# A nanobody interface on a DUF3168 domain-containing protein

The surface that the nanobody covers on its target, a DUF3168 domain-containing protein, has two main parts. One is a helical face where lysines and glutamates lie near aromatic and methionine side chains, and the other is a neighbouring group of loops rich in acidic residues. All structures and effects described here are computed, and none has been confirmed by experiment.

Target sequence: MYLPDQELFDYIYSASQEMGFDTYDHLPMQSENAEYPFVNIGDVQQLNIANKTAIGAELHITLNVWGDSESRFTVSKMSEKLAELANRVLITDHFRFVGRPSRTDKQILTDTSVPDTVLKHGIVALVFTLG

Starting nanobody: QVKLQQSGGGLVQPGGSLRLSCAASESVPYLIKEGWYRQAPGNQRELVATITSGGYTSYADSVKGRFTISRDNAKNTVYLQMNNLEPGDTAVYYCNLRYIDDSNNVYNYWGQGTQVTVSS

A model of the two together, with the target as the first chain:
Amino acid sequence: MYLPDQELFDYIYSASQEMGFDTYDHLPMQSENAEYPFVNIGDVQQLNIANKTAIGAELHITLNVWGDSESRFTVSKMSEKLAELANRVLITDHFRFVGRPSRTDKQILTDTSVPDTVLKHGIVALVFTLG
Amino acid sequence: QVKLQQSGGGLVQPGGSLRLSCAASESVPYLIKEGWYRQAPGNQRELVATITSGGYTSYADSVKGRFTISRDNAKNTVYLQMNNLEPGDTAVYYCNLRYIDDSNNVYNYWGQGTQVTVSS
Repeated sequence: MYLPDQELFDYIYSASQEMGFDTYDHLPMQSENAEYPFVNIGDVQQLNIANKTAIGAELHITLNVWGDSESRFTVSKMSEKLAELANRVLITDHFRFVGRPSRTDKQILTDTSVPDTVLKHGIVALVFTLG
Repeated sequence: QVKLQQSGGGLVQPGGSLRLSCAASESVPYLIKEGWYRQAPGNQRELVATITSGGYTSYADSVKGRFTISRDNAKNTVYLQMNNLEPGDTAVYYCNLRYIDDSNNVYNYWGQGTQVTVSS
């Protein structure tokens, strides 16, 4: 049994690395001395859509770009580059994922949750459907 | 095309110091990261140090406390100050520049390499 959510995750993870971004499948702890900027690939949510003749799926994935206080524009550009994945059809070993660019959501937030530290956080929410 | 010109390096005795320089031919629109890597014969290229546009630095464990990365923005130049050098630091050192432009193209450029040899 092949898992579309895992194959989408692996594709996106590899694509971020190939773009030249330091990419993590977890949010690094502060003790790990994460090298800003970096990308964290979130979990895939798969929403199965049943109808009377077929079962389809929507897959939602969130990509997180973290940068230091001076990196707002770089974080924004990296987020824009990652969002381009929604303009594509992604082919994996067993699945075909059709990007839904009109459903992409992008935000850039300032994060002050760590004392004496200001971070920039780009949030890119992508939607794909199984083709 | 941005070009990276390295200088510095050479032969030094254990315990000695060297300073490497890497000058970019022009400033870049959106800097992702600058850094230094090294490659000894028979090994893969390994990260030594990085610096962000905001001046945040990171170092490989093997060089912490001995190496310092810095940047002069007016000269588009990044430096690696290497103190207390050991024979294990012998390698070709490469600077690296990663950036993204206004059209969302990502670039990853390398300097030509500079030999550092630590030997008595």

Residues are numbered sequentially along each chain, without an antibody numbering scheme. At the outset, the binder's CDR1 spans both parts of the site, CDR2 faces the loops carrying target E35, Y36 and D68, and CDR3 follows the helix bearing target K77 and K81. Each step makes several replacements in the binder and is compared with the parent sequence, the best design up to that point.

## CDR2 and CDR1 across the loops and helix

The first step, G54Y+S58H, is predicted to diminish binding. In the parent sequence, binder G54 lies at the fringe of target D68 and E70, while S58 rests against target E35 and hydrogen-bonds to it. The variant cannot be placed reliably, so its contacts are unknown. Both replacements put rings where there was little bulk, which may crowd the loops, and neither is kept.

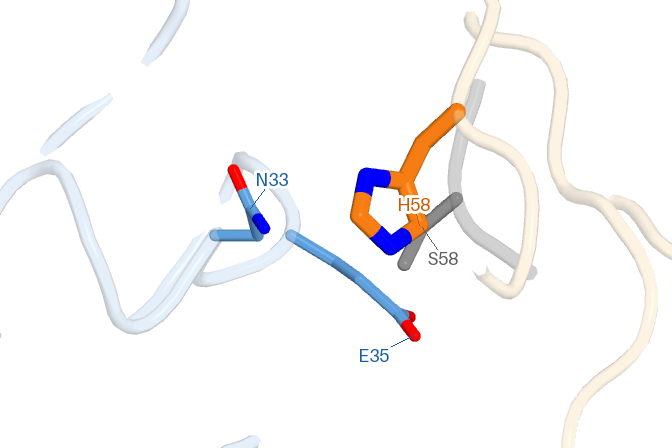
Binder S58H near target N33 and E35, with the old side chain in gray, the new one in orange and target residues in blue, as in all close-ups. The close-ups each come from a single predicted structure, whose polar contacts are dashed; the text goes by what most predictions agree on, which may be fewer bonds.

With Y56F+S58G, predicted binding is essentially unchanged. The binder's ring at 56 loses its hydroxyl and shifts its contact from target Y36 to D68, and G58 gives up the serine's hold on target E35. Neither hydroxyl appears essential, although offsetting effects are possible. The parent sequence stays.

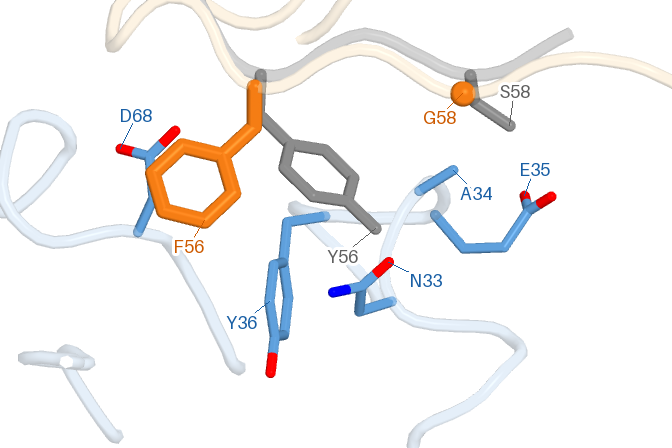
Y56F+S58G beside target N33, A34, E35, Y36 and D68.

I32T+S103I comes out behind in the prediction and is dropped. Binder I32 sits against target F21 and P37, whereas the smaller, more polar threonine meets M78 instead. Position 103 only grazes target K77 in either form. Elsewhere, binder I100 picks up target F21 and M78, V106 loses F21, and N104 loses its hydrogen bond to E80. Poorer filling of the nonpolar patch by residue 32 is a plausible cause, though it is not tested alone.

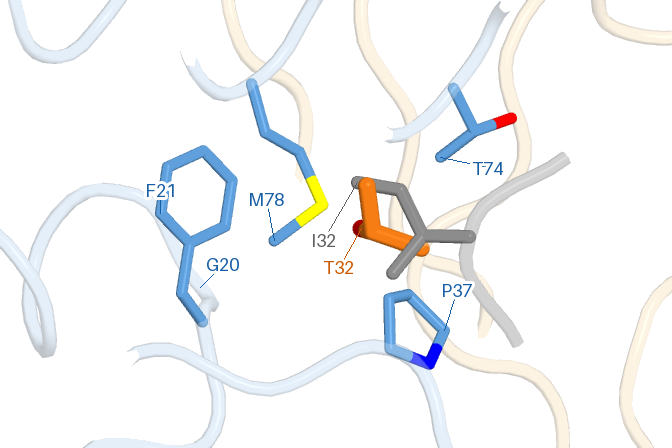
I32T among target G20, F21, P37, T74 and M78.

T52Y+S53K+Y56F+D102W is expected to hurt binding severely and is also discarded. In the parent sequence, binder T52 and Y56 both lean on target Y36, T52 hydrogen-bonds to D68, S53 skirts E70 and S71, and D102 forms a backbone hydrogen bond with K77. No dependable arrangement emerges for the variant. Since Y56F has already been tolerated, suspicion falls on the others, perhaps on a tyrosine too large for the space at 52.

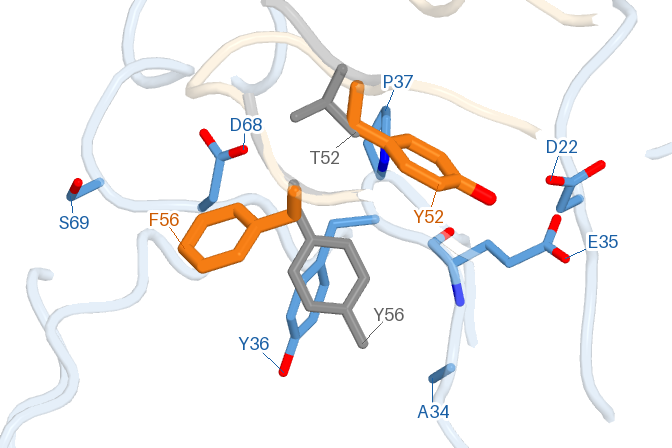
T52Y and Y56F, overlaid on the earlier design's pose, with target D22, A34, E35, Y36, P37, D68 and S69.

The modelled interaction gets much weaker with Y30M+S58G. Binder Y30 normally lies against target F73 and K77, where its ring offers a broad surface to both the phenyl group and the lysine's hydrocarbon chain. The variant's position on the target is uncertain. Because S58G carried no evident cost alongside Y56F, loss of the ring at 30 is the likelier cause. The parent sequence is retained.

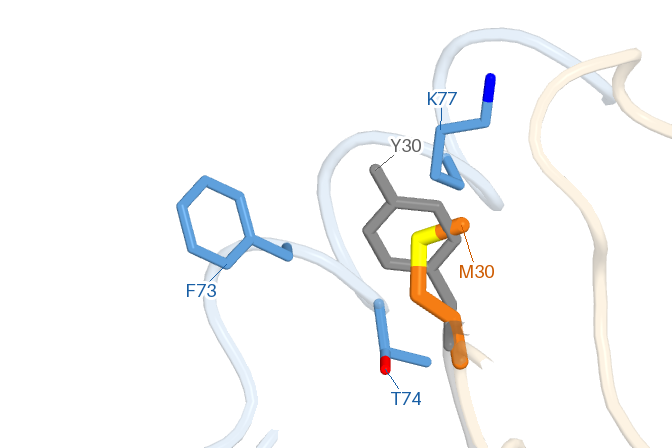
Y30M facing target F73, T74 and K77.

K33N+T52S is predicted to strengthen binding. Binder K33 had salt bridges to target D22 and E35 and a hydrogen bond to the E35 backbone, yet the asparagine merely brushes D22 and Y36. S52 keeps the hydrogen bond to target D68 but no longer presses on Y36. Binder S58 also stops resting against E35, and N104 loses its bond to E80. These losses do not explain the gain, but they suggest that the salt bridges are dispensable. Both replacements enter the parent sequence.

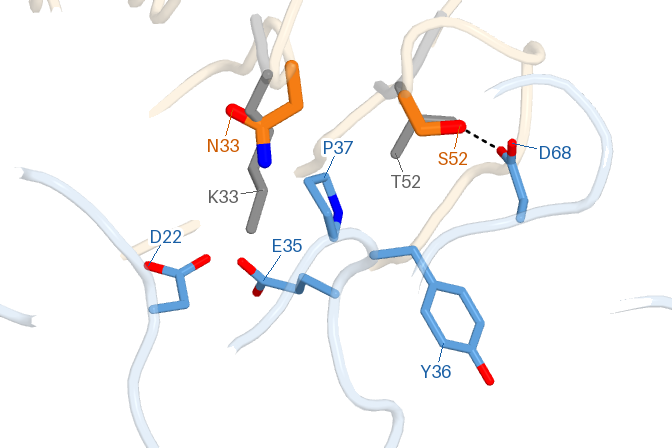
K33N+T52S with target D22, E35, Y36, P37 and D68.

## CDR3 along the helix

D101E+D102T falls far behind in the prediction. Binder D101 has only marginal contact with target K77, while D102 hydrogen-bonds to it through the backbone. With no trustworthy model of the variant complex, the contacts say little about so large an effect. A branched threonine might alter the CDR3 turn, but this is conjecture, and the pair is set aside.

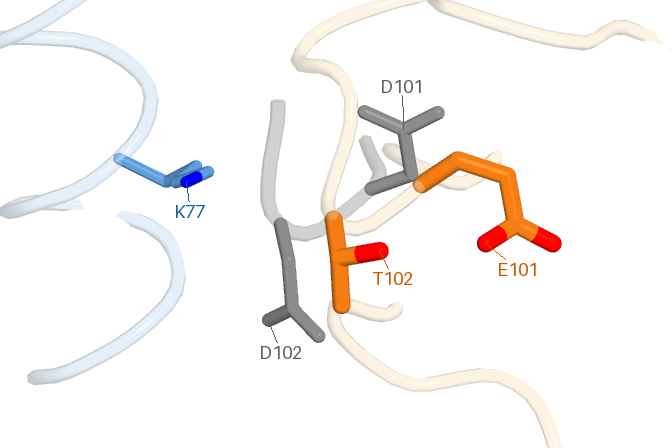
D101E+D102T next to target K77.

S58N+V106Q is predicted to weaken binding sharply and is not adopted. In the current parent sequence, binder S58 hydrogen-bonds to the backbone of target N33, and V106 nestles against target M19 and F21. The variant finds no well-defined placement. A polar amide is a poor chemical match for that hydrophobic patch, although the larger residue at 58 may share the blame.

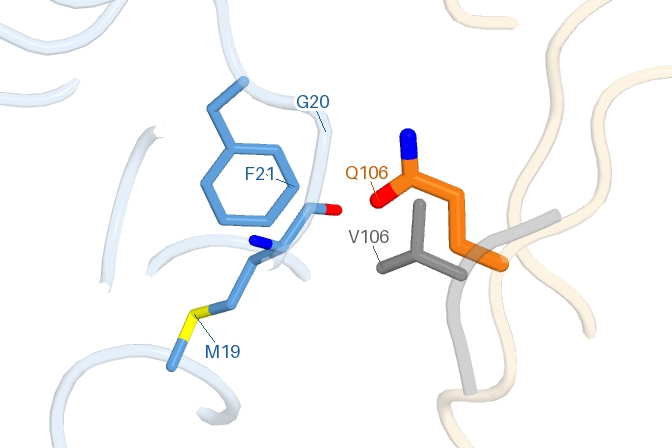
V106Q beside target M19, G20 and F21.

R98K+N104L is predicted to boost binding. Binder K98 preserves the arginine's hydrogen bond to the backbone of target G20 but lacks its salt bridge to D22. L104 trades the asparagine's hydrogen bonds with target K77 and E84 for close contact with K77, E80, K81 and E84, keeping the backbone bond to K81. Although these residues are charged at their tips, their hydrocarbon stems can plausibly cradle a leucine.

The surroundings adjust as well. Binder D102 exchanges its backbone bond with K77 for a salt bridge, I100 reaches K81 and S58 returns to E35, while V106 leaves M19 and S53 loses a hydrogen bond to S71. Neither replacement can take sole credit, and both are carried forward.

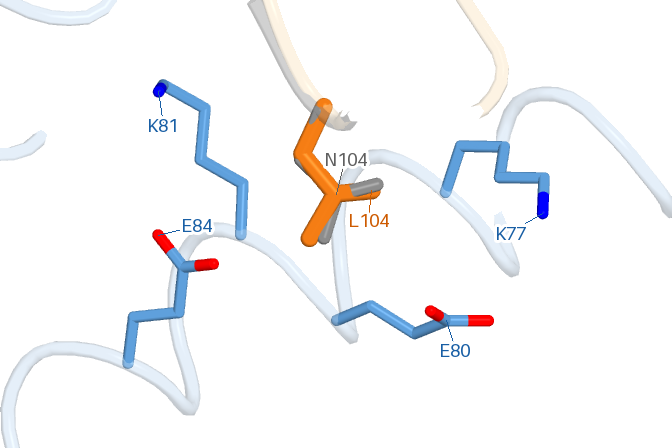
N104L with target K77, E80, K81 and E84.

D101Q+L104D is expected to hurt binding greatly. It removes a charge from binder 101, at the edge of target K77, and puts one in place of the leucine on the helix. The resulting complex is too uncertain to read. An aspartate at 104 would offer little nonpolar surface and could be repelled by target E80 and E84, despite the nearby lysines. The parent sequence is unchanged.

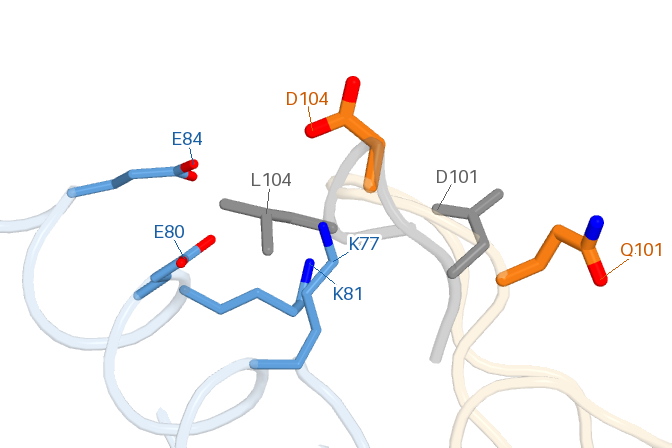
D101Q+L104D near target K77, E80, K81 and E84.

For T50E+Y56H+D102S+L104F, the modelled interaction is far weaker, and the set is rejected. Binder T50 had hydrogen-bonded to target E35, Y56 had touched Y36 and D68, D102 had paired with K77, and L104 had lain along the helix. No firm contacts can be assigned afterwards. A glutamate facing E35 invites repulsion, and phenylalanine may be too bulky at 104, but the effects cannot be separated.

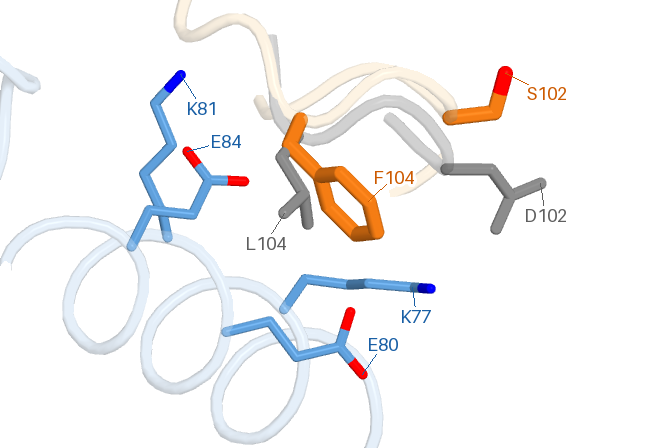
D102S and L104F with target K77, E80, K81 and E84.

S52P+Y56R+I100L+V106L is predicted to diminish binding substantially, so the parent sequence again stands. Proline removes the binder hydroxyl near target D68 and constrains the CDR2 backbone, while arginine replaces the ring beside Y36 and D68. The leucines reshape the binder side chains that meet target K77, K81 and F21. The variant does not settle convincingly on the target, leaving open whether those seemingly mild CDR3 replacements are tolerated.

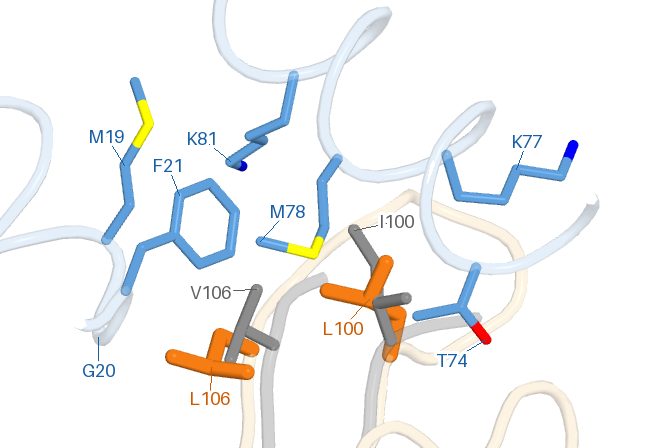
I100L and V106L among target M19, G20, F21, T74, K77, M78 and K81.

## The acidic loops and their neighbours

N33K+Y56S leaves the predicted interaction about level. Lysine at binder 33 restores the salt bridges to target D22 and E35 and the hydrogen bond to the E35 backbone. S56 hydrogen-bonds to target D68 but gives up the tyrosine's contact with Y36. The new polar contacts may compensate for the lost ring, or may be worth little because exposed charges are already well solvated. Neither replacement is kept.

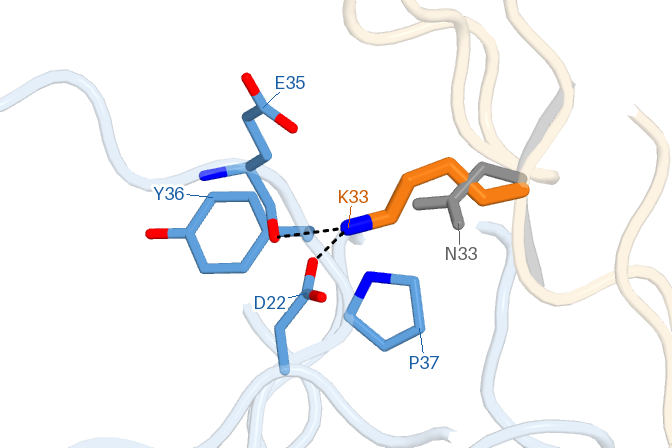
N33K with target D22, E35, Y36 and P37.

S52E+S58N+K98W+I100D comes out far behind in the prediction and goes no further. In the parent sequence, binder S52, S58 and K98 hydrogen-bond to target D68, E35 and the G20 backbone respectively, and I100 lies against K77 and K81. The variant has no reliable docked structure. Possible liabilities include an acid facing D68, a bulky ring at 98 and the loss of nonpolar surface at 100.

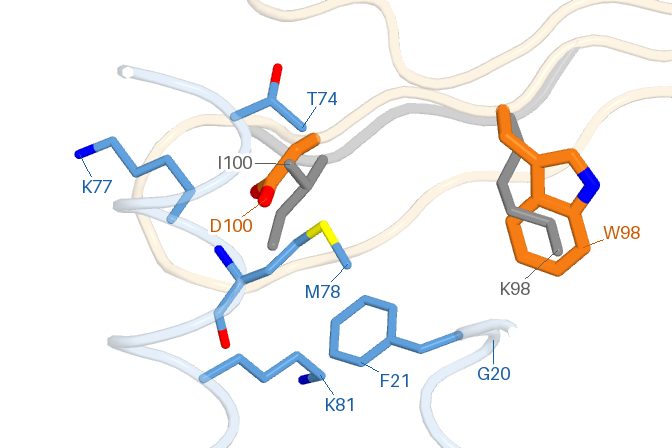
K98W and I100D, overlaid on the earlier design's pose, with target G20, F21, T74, K77, M78 and K81.

The modelled interaction gets stronger with S52A+S53K+Y56M+D102Y. Binder A52 loses the hydrogen bond to target D68 but fits against both Y36 and D68. K53 lies along target E70, a suitable neighbour for a positive charge, although no salt bridge is seen. The flexible M56 keeps contact with Y36 and D68, extends to target L119 and forms a backbone hydrogen bond with D68. Y102 gives up the salt bridge to K77 and only skims that residue.

Binder G55 also gains a backbone bond to D68, binder N33 bonds to the Y36 backbone, and framework L47 meets E35, whereas I32 loses F21 and K98 loses its bond to G20. A closer seating of CDR2 may account for the gain, though no replacement is isolated. All four join the parent sequence.

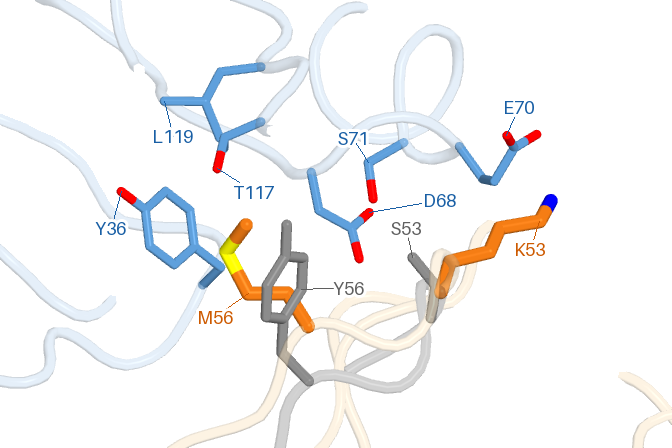
S53K and Y56M with target Y36, D68, E70, S71, T117 and L119.

## The helical face between CDR1 and CDR3

Y30L+L104W is predicted to weaken binding markedly and is not retained. Binder Y30 now covers target F73, T74 and K77, and L104 still sits among K77, E80, K81 and E84. The variant's binding mode is unresolved. As with methionine earlier, leucine at 30 may be a poor substitute for a ring, while tryptophan may overfill the site at 104.

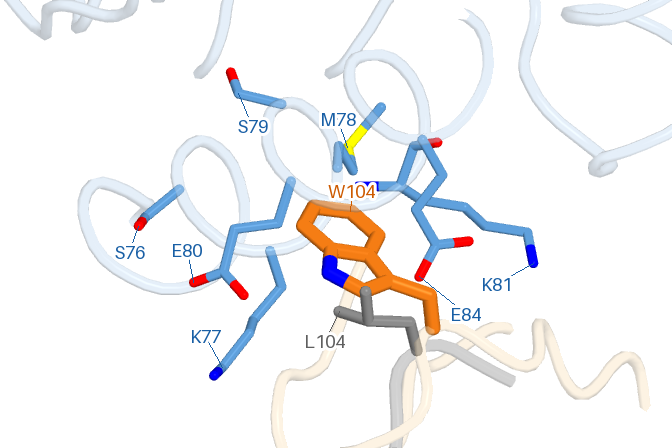
L104W, overlaid on the earlier design's pose, along target S76 to K81 and E84.

N33M+G54L+L104Q+V106Y is expected to hurt binding considerably. In the parent sequence, binder N33 hydrogen-bonds to the backbone of target Y36, the G54 backbone bonds to D68, and L104 and V106 supply nonpolar contact around K81 and F21. No credible complex is obtained for the variant. Added bulk at 54 or 106, or polarity at 104, could each disturb the fit, and the set is abandoned.

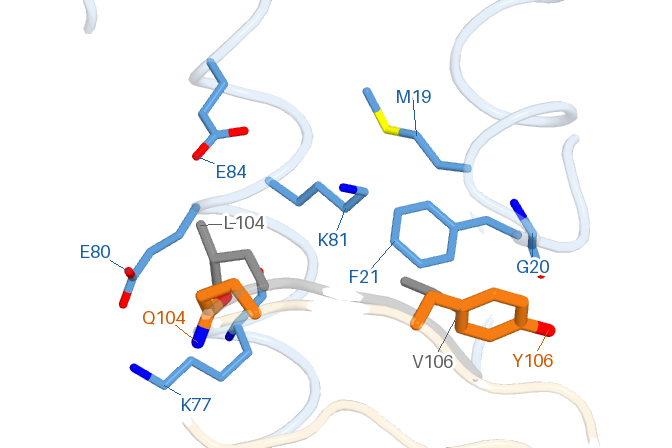
L104Q and V106Y, overlaid on the earlier design's pose, with target M19, G20, F21, K77, E80, K81 and E84.

Y30W+N33G+S58R+Y102D ends up far behind in the prediction. Binder W30 keeps the tyrosine's partners, and D102 recovers the salt bridge to target K77. However, G33 loses the hydrogen bond to Y36, and R58 stays against E35 without the serine's bond to the backbone of target N33. Binder I32 swaps P37 for F21 and K98 regains G20, while L47 leaves E35 and A52 leaves Y36. A looser grip on the target's E35–P37 loop may explain the decline. These replacements are discarded.

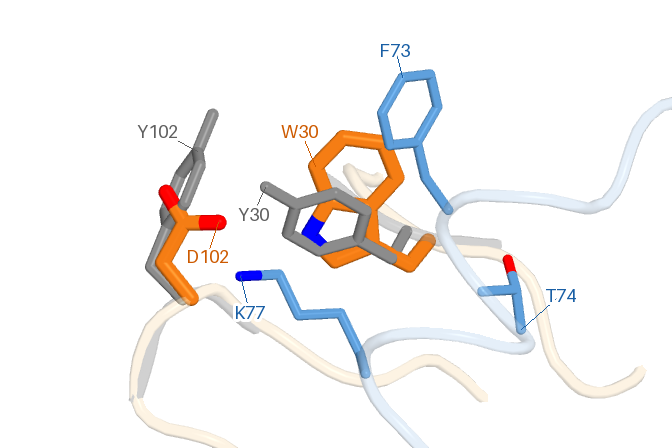
Y30W and Y102D facing target F73, T74 and K77.

## What the target wants from a binder

The best design differs from the start by K33N+T52A+S53K+Y56M+R98K+D102Y+N104L. It is predicted to bind far more strongly, with a confidently modelled interface.

Final nanobody: QVKLQQSGGGLVQPGGSLRLSCAASESVPYLINEGWYRQAPGNQRELVATIAKGGMTSYADSVKGRFTISRDNAKNTVYLQMNNLEPGDTAVYYCNLKYIDYSLNVYNYWGQGTQVTVSS

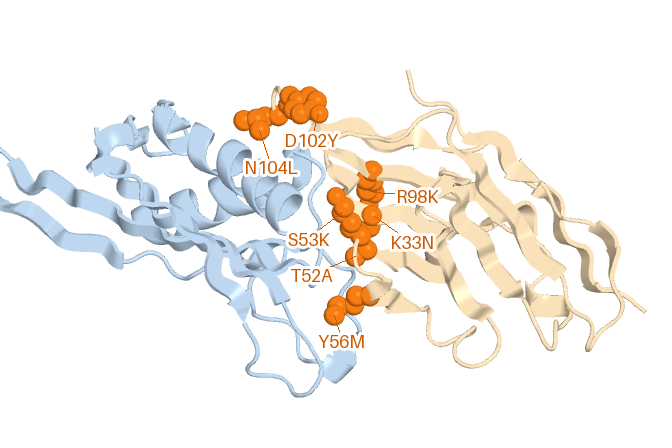
The whole final complex, with the target in pale blue, the binder in pale orange and side chains that differ from the start as orange spheres.

Because replacements always come in groups, preferences at single positions remain inferences. On the helical face, the predictions favor tyrosine at binder 30 against target F73, T74 and K77, with the L31 backbone bonded to T74. They also favor medium-sized aliphatic side chains: I32 by target P37, I100 and L104 along the lysine stems, and V106 by F21 and K81.

At the acidic loops, the predictions favor close fit and backbone hydrogen bonds. Small binder residues at 52, 54 and 55 sit next to target D68, with K53 beside E70 and M56 reaching Y36 and L119, although 56 also tolerates other side chains. Binder N33 bonds to the Y36 backbone, and L47, T50 and a small residue at 58 flank E35.

Salt bridges from binder 33, 98 and 102 appear unnecessary, since the best design has none. The predictions argue against acids facing target E35, D68 or the E80 and E84 pair, bulky residues at binder 52, 54 and 58, loss of the ring at 30, and the polar or large aromatic replacements tried at 104 and 106.